# Fitting a nanobody to a helix-hairpin-helix domain protein

How can a binder cover exposed aromatic rings while also satisfying the charges and backbone groups around them? Burying nonpolar surface is usually favorable, but a polar group taken out of water needs a new partner. That is the problem posed by this site on a helix-hairpin-helix DNA-binding motif class 1 domain-containing protein from unclassified Ignavibacteria.

The target sequence, which may be one domain of the protein: MLWFEYVPFSWYRTDYINGKIIKQSVNINTVSLKNFKQNFNWIVSDDKAIKILNLRKALGKIKDIDDLKQIKGLTNNEIEWIARFTHT

The starting binder, a nanobody of 113 residues: DVQLVESGGGLVQPGGSLRLSCAASESILSIYNMAWYRQGPGEQRELVAVITPQGEIPYADSVKGRFTISRDNAKNMVYLLMSNLRPEDTAVYYCNRARTSPWGQGTQVTVSS

Backbone model:
């Protein structure tokens, strides 16, 4: 499969054994910068990804995704999309 | 390497409808996520809708219920059907695979009485 770098991570999967749709999400407090960029480059620029993880470091932990509102230039649209595919 | 060309924009009254088109230069839609973004006057570009190869179709809350993204893999086309349009939908609309990929020229949608 030559396209794994072109096929983004699916945020939903089907558990065919149990017949359930399972939402997959990223733990915003444990994800590496590299993996955050790869998973979220369709939502935010690399510069904004760096700012998000710097905020995580400064706070110790992102307790509420609305903490991201502190970041200058990060839009409510971007926060909305990040919130859908992350958990704290 | 892959070129994406947006079209179908125009001037429309509030409550009206438009269908935007995104033509891909190669057969890529079964492989990549495809997304519509928009940029209003003085605004940052925002993500509006996504269609994945797996068939996931998430929308921004601001357009859910009014906009429908779809694709035709045989024609290498992605579409955005916009209905019940409002003045705040006025923007240049862009089709892309990721924010890190080159942007096309976009297509202007103007919603005005």
């Amino acid at each position: 499969m030559l396209w794994f770098e072109y096929v983004p991570f699916s945020w939903y999967r089907t558990d065919y054994i149990n017949g359930k749709i399972i939402k997959q999400s990223v733990n915003i407090n444990t994800v590496s910068l590299k993996n955050f960029k790869q998973n979220f480059n369709w939502i935010v620029s690399d510069d904004k990804a760096i700012k998000i993880l710097n905020l995580r470091k400064a706070l110790g932990k992102i307790k509420d995704i609305d903490d991201l509102k502190q970041i200058k230039g990060l839009t409510n649209n971007e926060i909305e999309w990040i919130a859908r595919f992350t958990h704290t | 390497d892959v070129q994406l060309v947006e079209s179908g924009g125009g001037l429309v009254q509030p409550g009206g409808s438009l269908r935007l088109s995104c033509a891909a230069s190669e057969s890529i839609l079964s492989i990549y996520n495809m997304a519509w973004y928009r940029q209003g006057p003085g605004e940052q570009r925002e993500l509006v809708a996504v269609i994945t190869p797996q068939g996931e179709i998430p929308y921004a809350d601001s357009v859910k219920g009014r906009f429908t993204i779809s694709r035709d893999n045989a024609k290498n086309m992605v579409y955005l059907l916009m209905s019940n349009l409002r003045p705040e939908d006025t923007a240049v609309y862009y089709c892309n695979r990721a924010r890190t990929s080159p942007w096309g020229q976009g297509t202007q949608v103007t919603v005005s009485s």

Nothing here is measured in a lab: every structure and every effect is a computed prediction. Residues are numbered sequentially along each chain, rather than by an antibody convention.

In the starting model, the binder's L47 and V50 rest against target W42 and W81. Binder Q44 hydrogen-bonds to target K48, and binder D61 forms a salt bridge with target R84. Both the framework and the variable loops (CDR1, CDR2 and CDR3) take part. Each candidate adds a mutation to the parent, meaning the best design so far, and is compared with it.

## 1. E56Q

Would E56Q make a stronger or a weaker candidate for binding the target?

Prediction: Neither; it seems equivalent, and the parent stays. In CDR2, the glutamate hydrogen-bonds to target S10 and the backbone of Y12. Glutamine gives up those bonds but lies against target Y12 and I21, while binder P58 also reaches Y12. The new contacts may offset the lost ones.

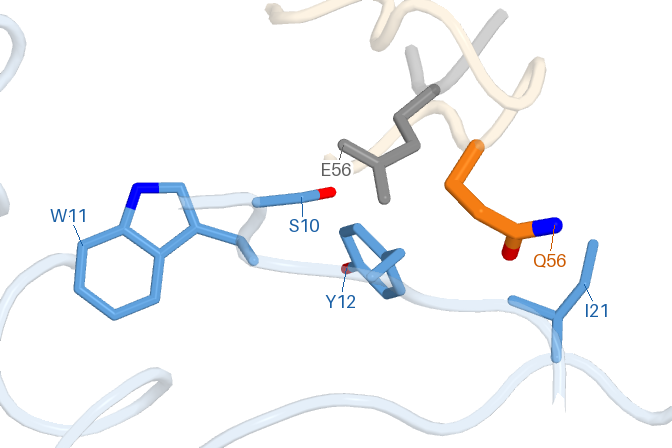
E56Q, with the old side chain in gray, the new one in orange and target S10, W11, Y12 and I21 in blue. Here and below, any dashes link polar atoms that lie close in one sampled model; the text goes by what most predictions agree on, which may be fewer bonds.

## 2. Y59W

How does Y59W fare against the target compared with the parent?

Prediction: It fares far worse and is dropped. This CDR2 tyrosine bonds to target R84 through its backbone. With tryptophan, the binder cannot be placed reliably on the target, so there are no new contacts to compare. The larger ring may be hard to accommodate.

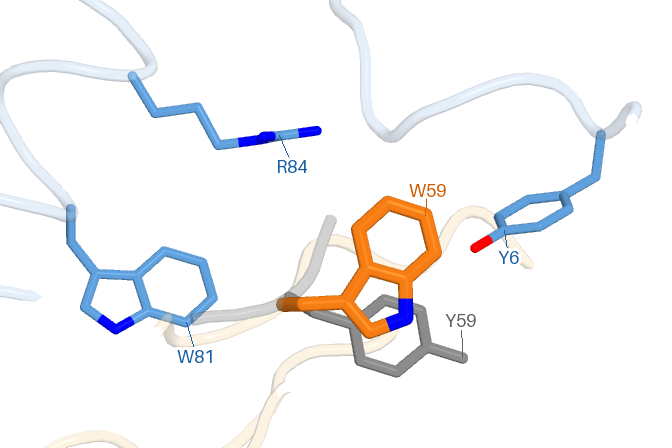
Y59W, shown with target Y6, W81 and R84.

## 3. Y32M

What is the expected effect of Y32M on binding?

Prediction: Essentially none, so tyrosine stays. Neither side chain holds a lasting contact with the target from this CDR1 position, which probably explains why a flexible thioether can replace an aromatic ring.

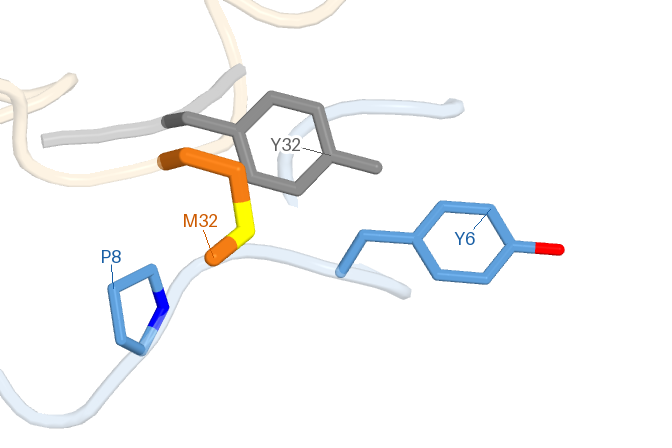
Y32M, shown with target Y6 and P8.

## 4. E56D

Does E56D leave the nanobody binding better or worse than the parent?

Prediction: Neither; binding looks about equal, and glutamate remains. Aspartate keeps the charge on a shorter side chain. It loses the hydrogen bonds to target S10 and Y12 and only grazes Y12. Together with E56Q, this suggests that those bonds add little, perhaps because water serves as well.

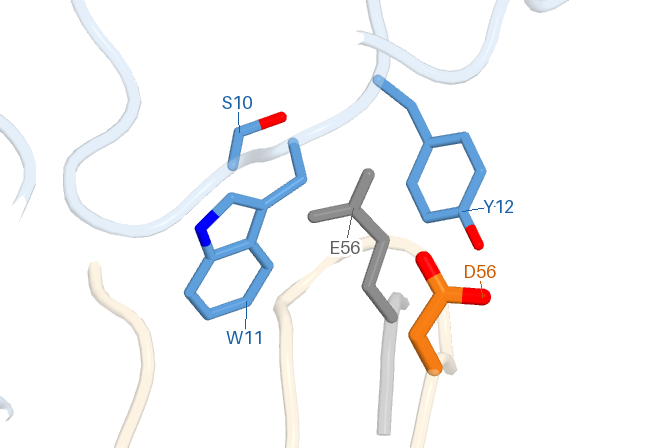
E56D, shown with target S10, W11 and Y12.

## 5. R99Y

Would R99Y make a stronger or a weaker binder?

Prediction: Neither, it seems, and the parent is unchanged. The CDR3 arginine makes a backbone-to-backbone hydrogen bond with target N41, bonds to the backbone of I43, and lies along W42, I43 and V44. Tyrosine loses the I43 bond, keeps the rest and extends to target S45. A positive charge appears unnecessary here.

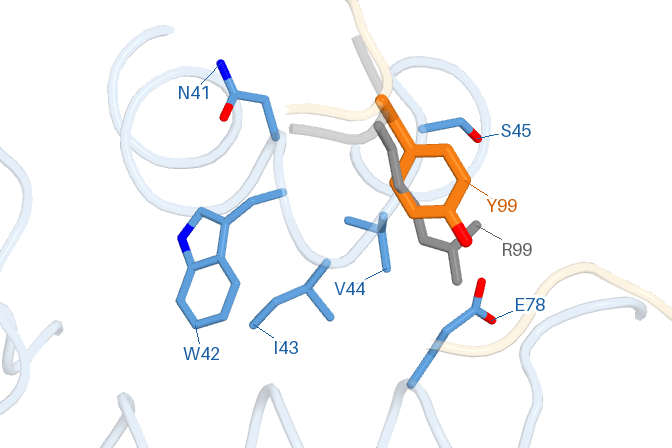
R99Y with target N41, W42, I43, V44 and S45, the old binder overlaid on the new pose.

## 6. Y59H

How does Y59H compare with the parent?

Prediction: It fares worse and is set aside. Histidine preserves the backbone hydrogen bond to target R84, but elsewhere binder R99 loses its bond to the backbone of target I43. R99Y loses that same bond without penalty, so the contacts do not fully explain the decline.

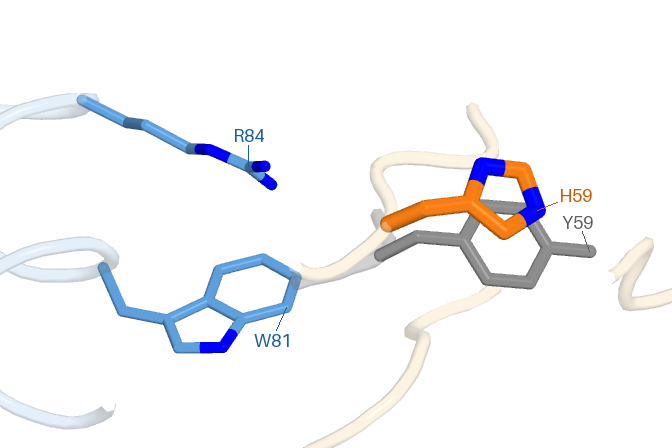
Y59H, shown with target W81 and R84.

## 7. A98L

What is A98L expected to do to binding?

Prediction: Diminish it, so alanine stays. The small CDR3 residue only brushes target N41 and W42, whereas leucine presses against F9 and W42. The binder shifts, and its R99 loses both hydrogen bonding and packing with target I43. The added bulk may push the loop away from a better fit.

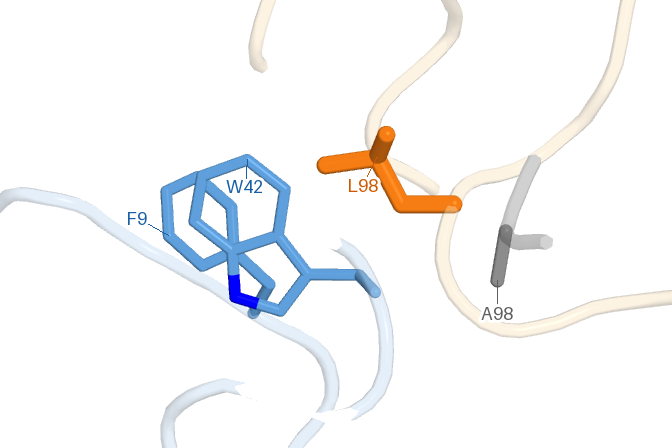
A98L with target F9 and W42, the old binder overlaid on the new pose.

## 8. P58A

Is binding better or worse with P58A?

Prediction: Better, and this candidate becomes the parent. Proline and alanine both touch target W81 from CDR2, and binder E56 now loses its packing against target Y12. No new contact accounts for the gain. Proline restricts the backbone, so removing it might let this segment settle more comfortably.

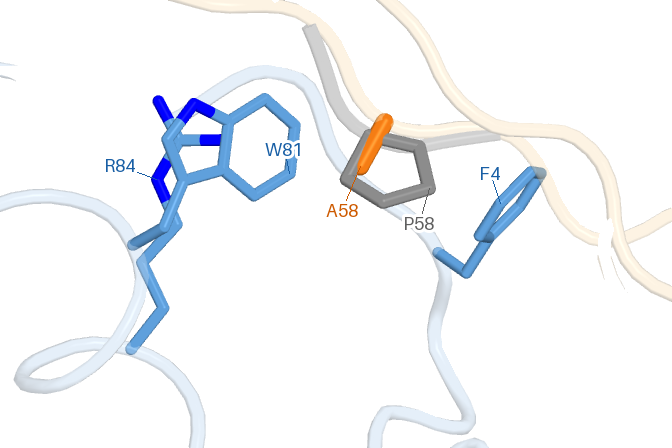
P58A with target F4, W81 and R84, the old binder overlaid on the new pose.

## 9. Y59Q

Would adding Y59Q give a stronger or a weaker candidate?

Prediction: Neither; it seems level with the P58A parent and is not kept. The backbone bond to target R84 survives, the binder moves, and its A98 comes against target W42. An aromatic ring thus seems dispensable at position 59 in this parent, although tryptophan and histidine both do worse in the starting design.

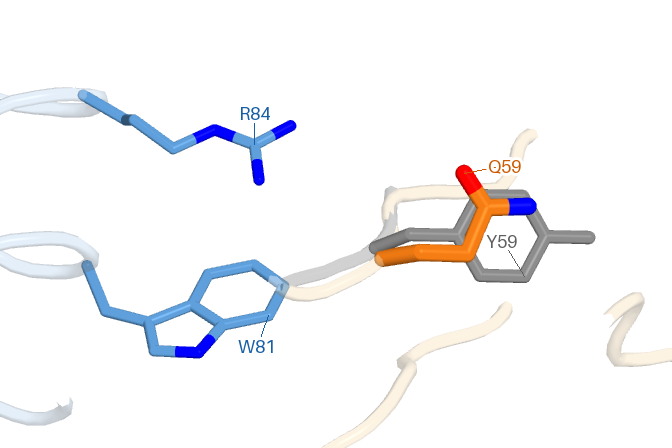
Y59Q with target W81 and R84, the old binder overlaid on the new pose.

## 10. T52F

How does T52F fare next to the parent?

Prediction: It fares better, making T52F+P58A the parent. Threonine at this CDR2 position scarcely reaches target F9. With phenylalanine the binder repositions, and the ring sits among target W11, Y12, W42 and F85. A large nonpolar side chain probably shields this aromatic cluster from water in a way that small, polar threonine cannot.

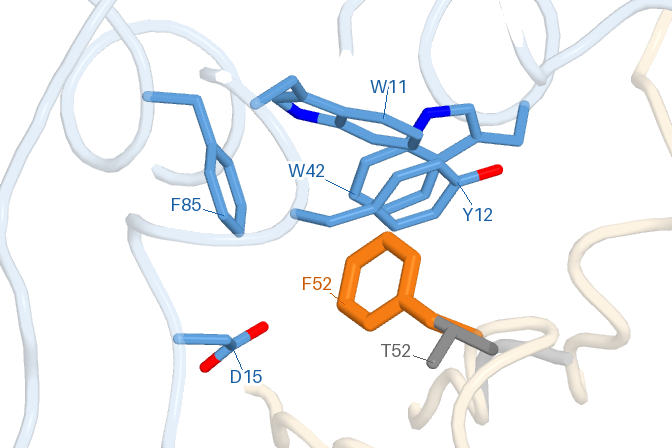
T52F with target W11, Y12, W42 and F85, the old binder overlaid on the new pose.

## 11. A58F

What effect on binding should be expected from A58F?

Prediction: Enhanced binding, and the mutation is carried forward alongside T52F. Alanine meets only target W81, while phenylalanine spans Y12, W81 and F85. Binder F52 gives up its contact with target Y12, so the rings appear to divide the aromatic surface between them and cover it more fully.

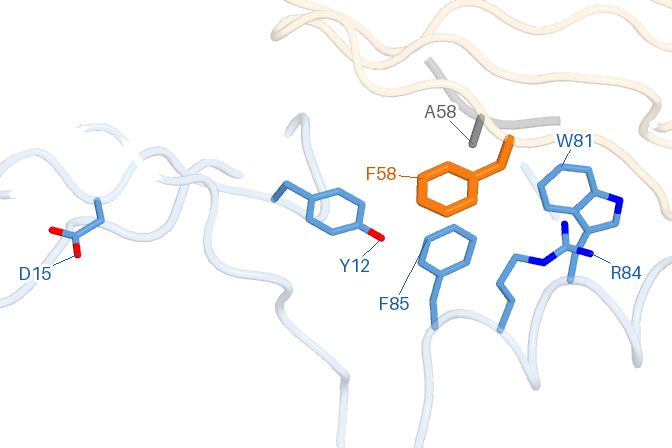
A58F, shown with target Y12, W81, R84 and F85.

## 12. A98S

Does A98S bind better or worse than the parent?

Prediction: Neither; binding looks about equal, and alanine is retained. Both residues rest against target N41, and binder F58 picks up a contact with target W11. Serine is close to alanine in size, which may be why it is tolerated where leucine, in an earlier parent, is not.

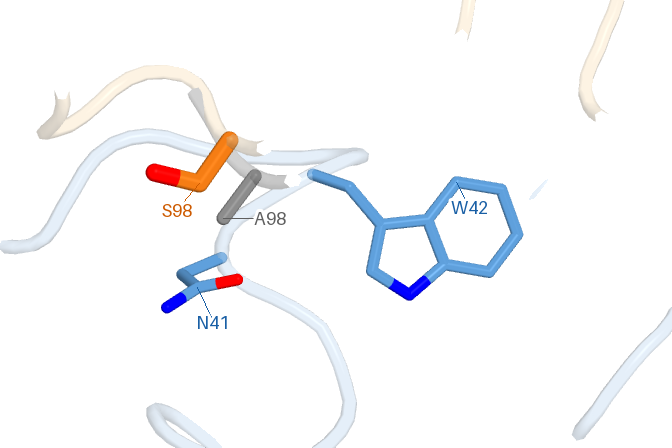
A98S, shown with target N41 and W42.

## 13. P53M

Would P53M be a stronger or a weaker candidate?

Prediction: Weaker, it seems, so proline stays. This CDR2 proline has no persistent target contact, and methionine only skims target W3. The binder moves, its F52 regaining target Y12 while its L47 loses target I43. Proline may matter indirectly, by shaping the loop beside F52.

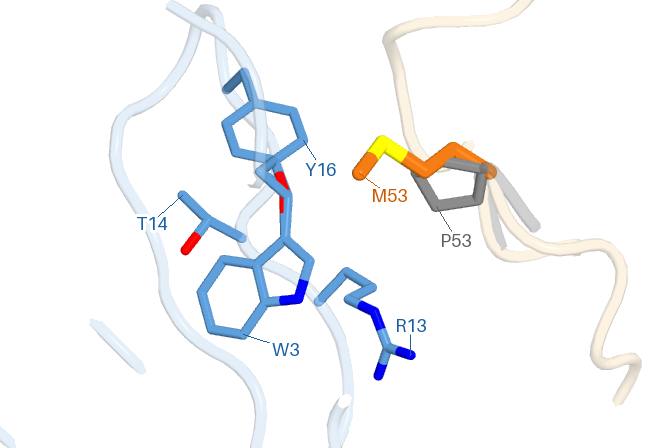
P53M with target W3, R13, T14 and Y16, the old binder overlaid on the new pose.

## 14. Y32H

How does Y32H fare against the target?

Prediction: About as well as the parent, which stays in place. Histidine, like tyrosine and methionine, finds no stable partner on the target. This CDR1 position appears to lie outside the working interface.

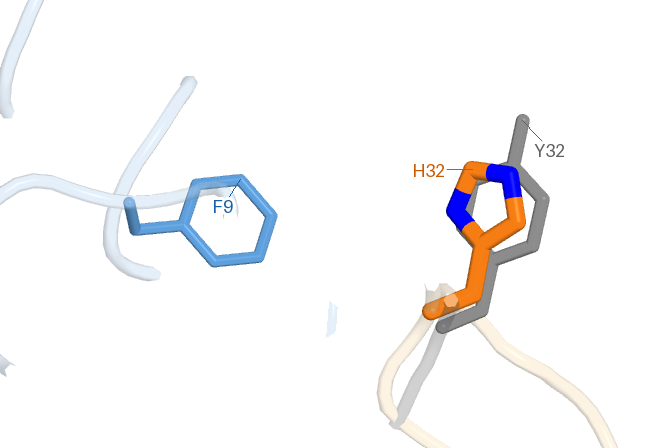
Y32H, shown with target F9.

## 15. P53I

Briefly, what is the expected effect of P53I?

Prediction: It diminishes binding and is dropped. Neither proline nor isoleucine engages the target consistently, and binder F52 gains a contact with target Y12, so the contacts do not explain the loss. Since flexible methionine and branched isoleucine both fall short, proline's hold on the backbone is a plausible reason.

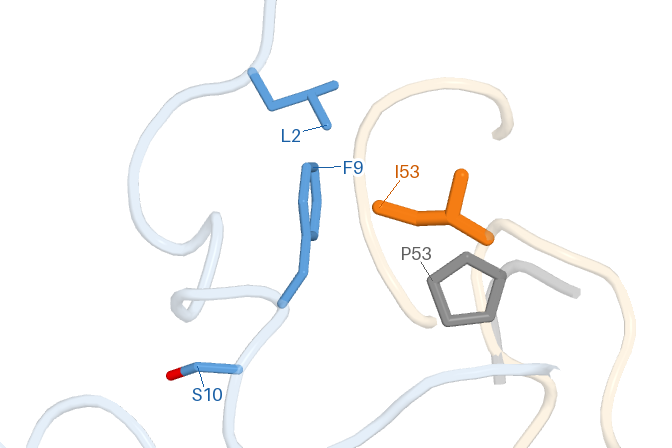
P53I, shown with target L2, F9 and S10.

## 16. R99V

Does R99V leave binding better or worse?

Prediction: Neither; it looks about equal, and arginine remains. Valine keeps the backbone bond with target N41 and the contacts with I43 and V44, adding S45 but losing the bond to the I43 backbone. As the binder shifts, its Q44 also loses hydrogen bonds to target K48 and G73. What arginine, tyrosine and valine share, backbone bonding and packing, may be what matters at position 99.

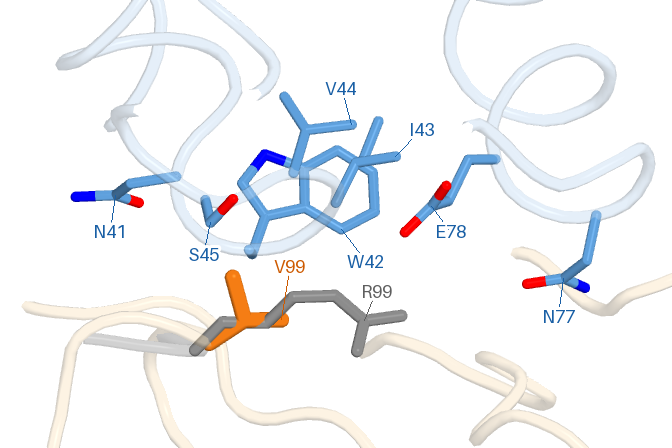
R99V, shown with target N41, I43, V44 and S45.

## 17. F58I

Would F58I make the candidate stronger or weaker?

Prediction: Much weaker, it seems, so phenylalanine stays. Isoleucine still meets target W81 and F85, but trades Y12 for W11 and W42 as the binder moves. Binder Q44 loses its bonds to target K48 and G73, and binder L47 leaves target I43. New links from binder N33 to target N41 and from binder A98 to target W42 do not compensate. Isoleucine is also hydrophobic, so the ring's flat shape and reach probably count.

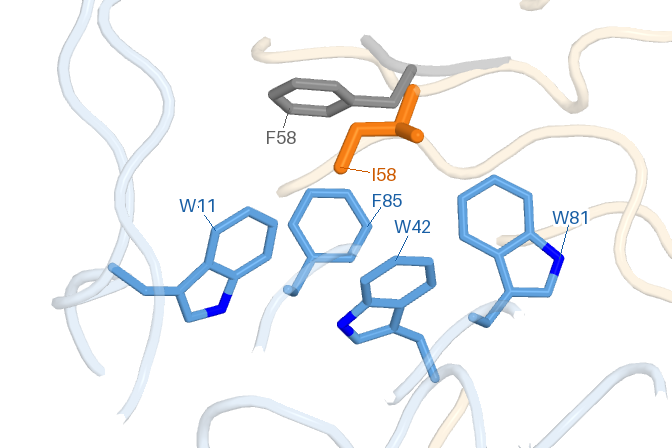
F58I with target W11, W42, W81 and F85, the old binder overlaid on the new pose.

## 18. V50L

How does V50L compare with the parent?

Prediction: It fares far worse and is discarded. This CDR2 valine sits against target W42 and W81, and leucine reaches F85 as well. The binder shifts, separating its F52 from target W42 and its L47 from target I43. Binder A98 moves from target N41 to W42, and binder E56 gains a salt bridge with target K23. One extra carbon in an already snug spot may pry neighboring side chains off the target.

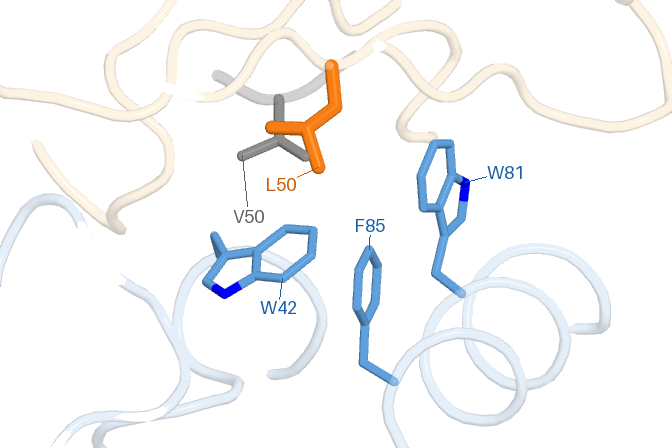
V50L, shown with target W42, W81 and F85.

## 19. E56M

What is E56M expected to do to binding?

Prediction: Diminish it, so glutamate is kept. In this parent, glutamate lies against target Y12 and I21, as does methionine. Elsewhere, binder R99 loses its backbone bond with target N41 and binder L47 loses target I43, while binder F52 gains target Y12 and binder A98 swaps target N41 for W42. Glutamine and aspartate are tolerated in the starting design, so position 56 may prefer a polar residue, though the parents differ.

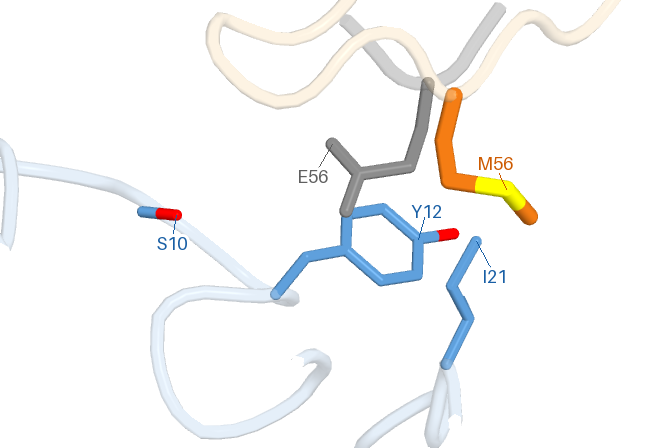
E56M, shown with target S10, Y12 and I21.

## Which design comes out ahead?

The best design is T52F+P58F, reached through P58A, T52F and A58F. It is predicted to bind far better than the start, and its interface is modelled with confidence.

Its sequence: DVQLVESGGGLVQPGGSLRLSCAASESILSIYNMAWYRQGPGEQRELVAVIFPQGEIFYADSVKGRFTISRDNAKNMVYLLMSNLRPEDTAVYYCNRARTSPWGQGTQVTVSS

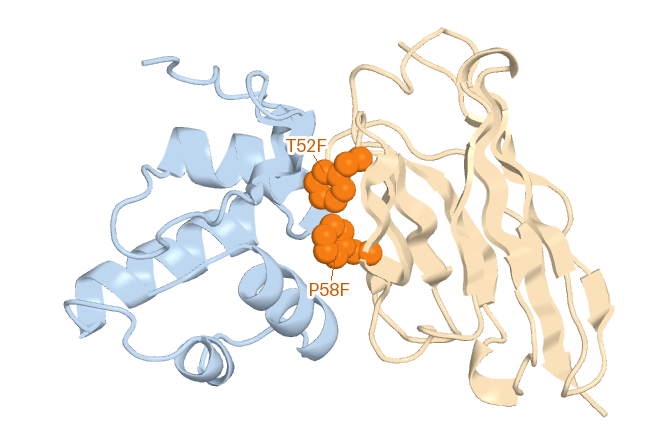
The whole final complex, with the target in pale blue, the binder in pale orange and the side chains of T52F+P58F as orange spheres.

## What does this target want from a binder?

The predictions favor covering the target's aromatic cluster with flat, nonpolar rings. Binder F52 meets target W11, W42 and F85, while binder F58 meets target Y12, W81 and F85. Beside them, binder L47 and a compact V50 lie against target W42 and W81.

Polar contacts surround this core. Binder Y37 bonds to the backbone of target W42, binder Q44 to target K48 and G73, and binder D61 pairs with target R84, although no mutation tests these positions. The backbones of binder L47, Y59 and R99 add further hydrogen bonds.

The predictions also favor proline at binder position 53, a small residue at 98 and probably a polar one at 56, while positions 32 and 99 tolerate the replacements tried. They argue against leucine at 50 or 98, isoleucine at 58, methionine at 56, and tryptophan or histidine at 59. Added hydrophobic bulk is favored only where its shape suits the aromatic surface and leaves the neighboring core contacts seated.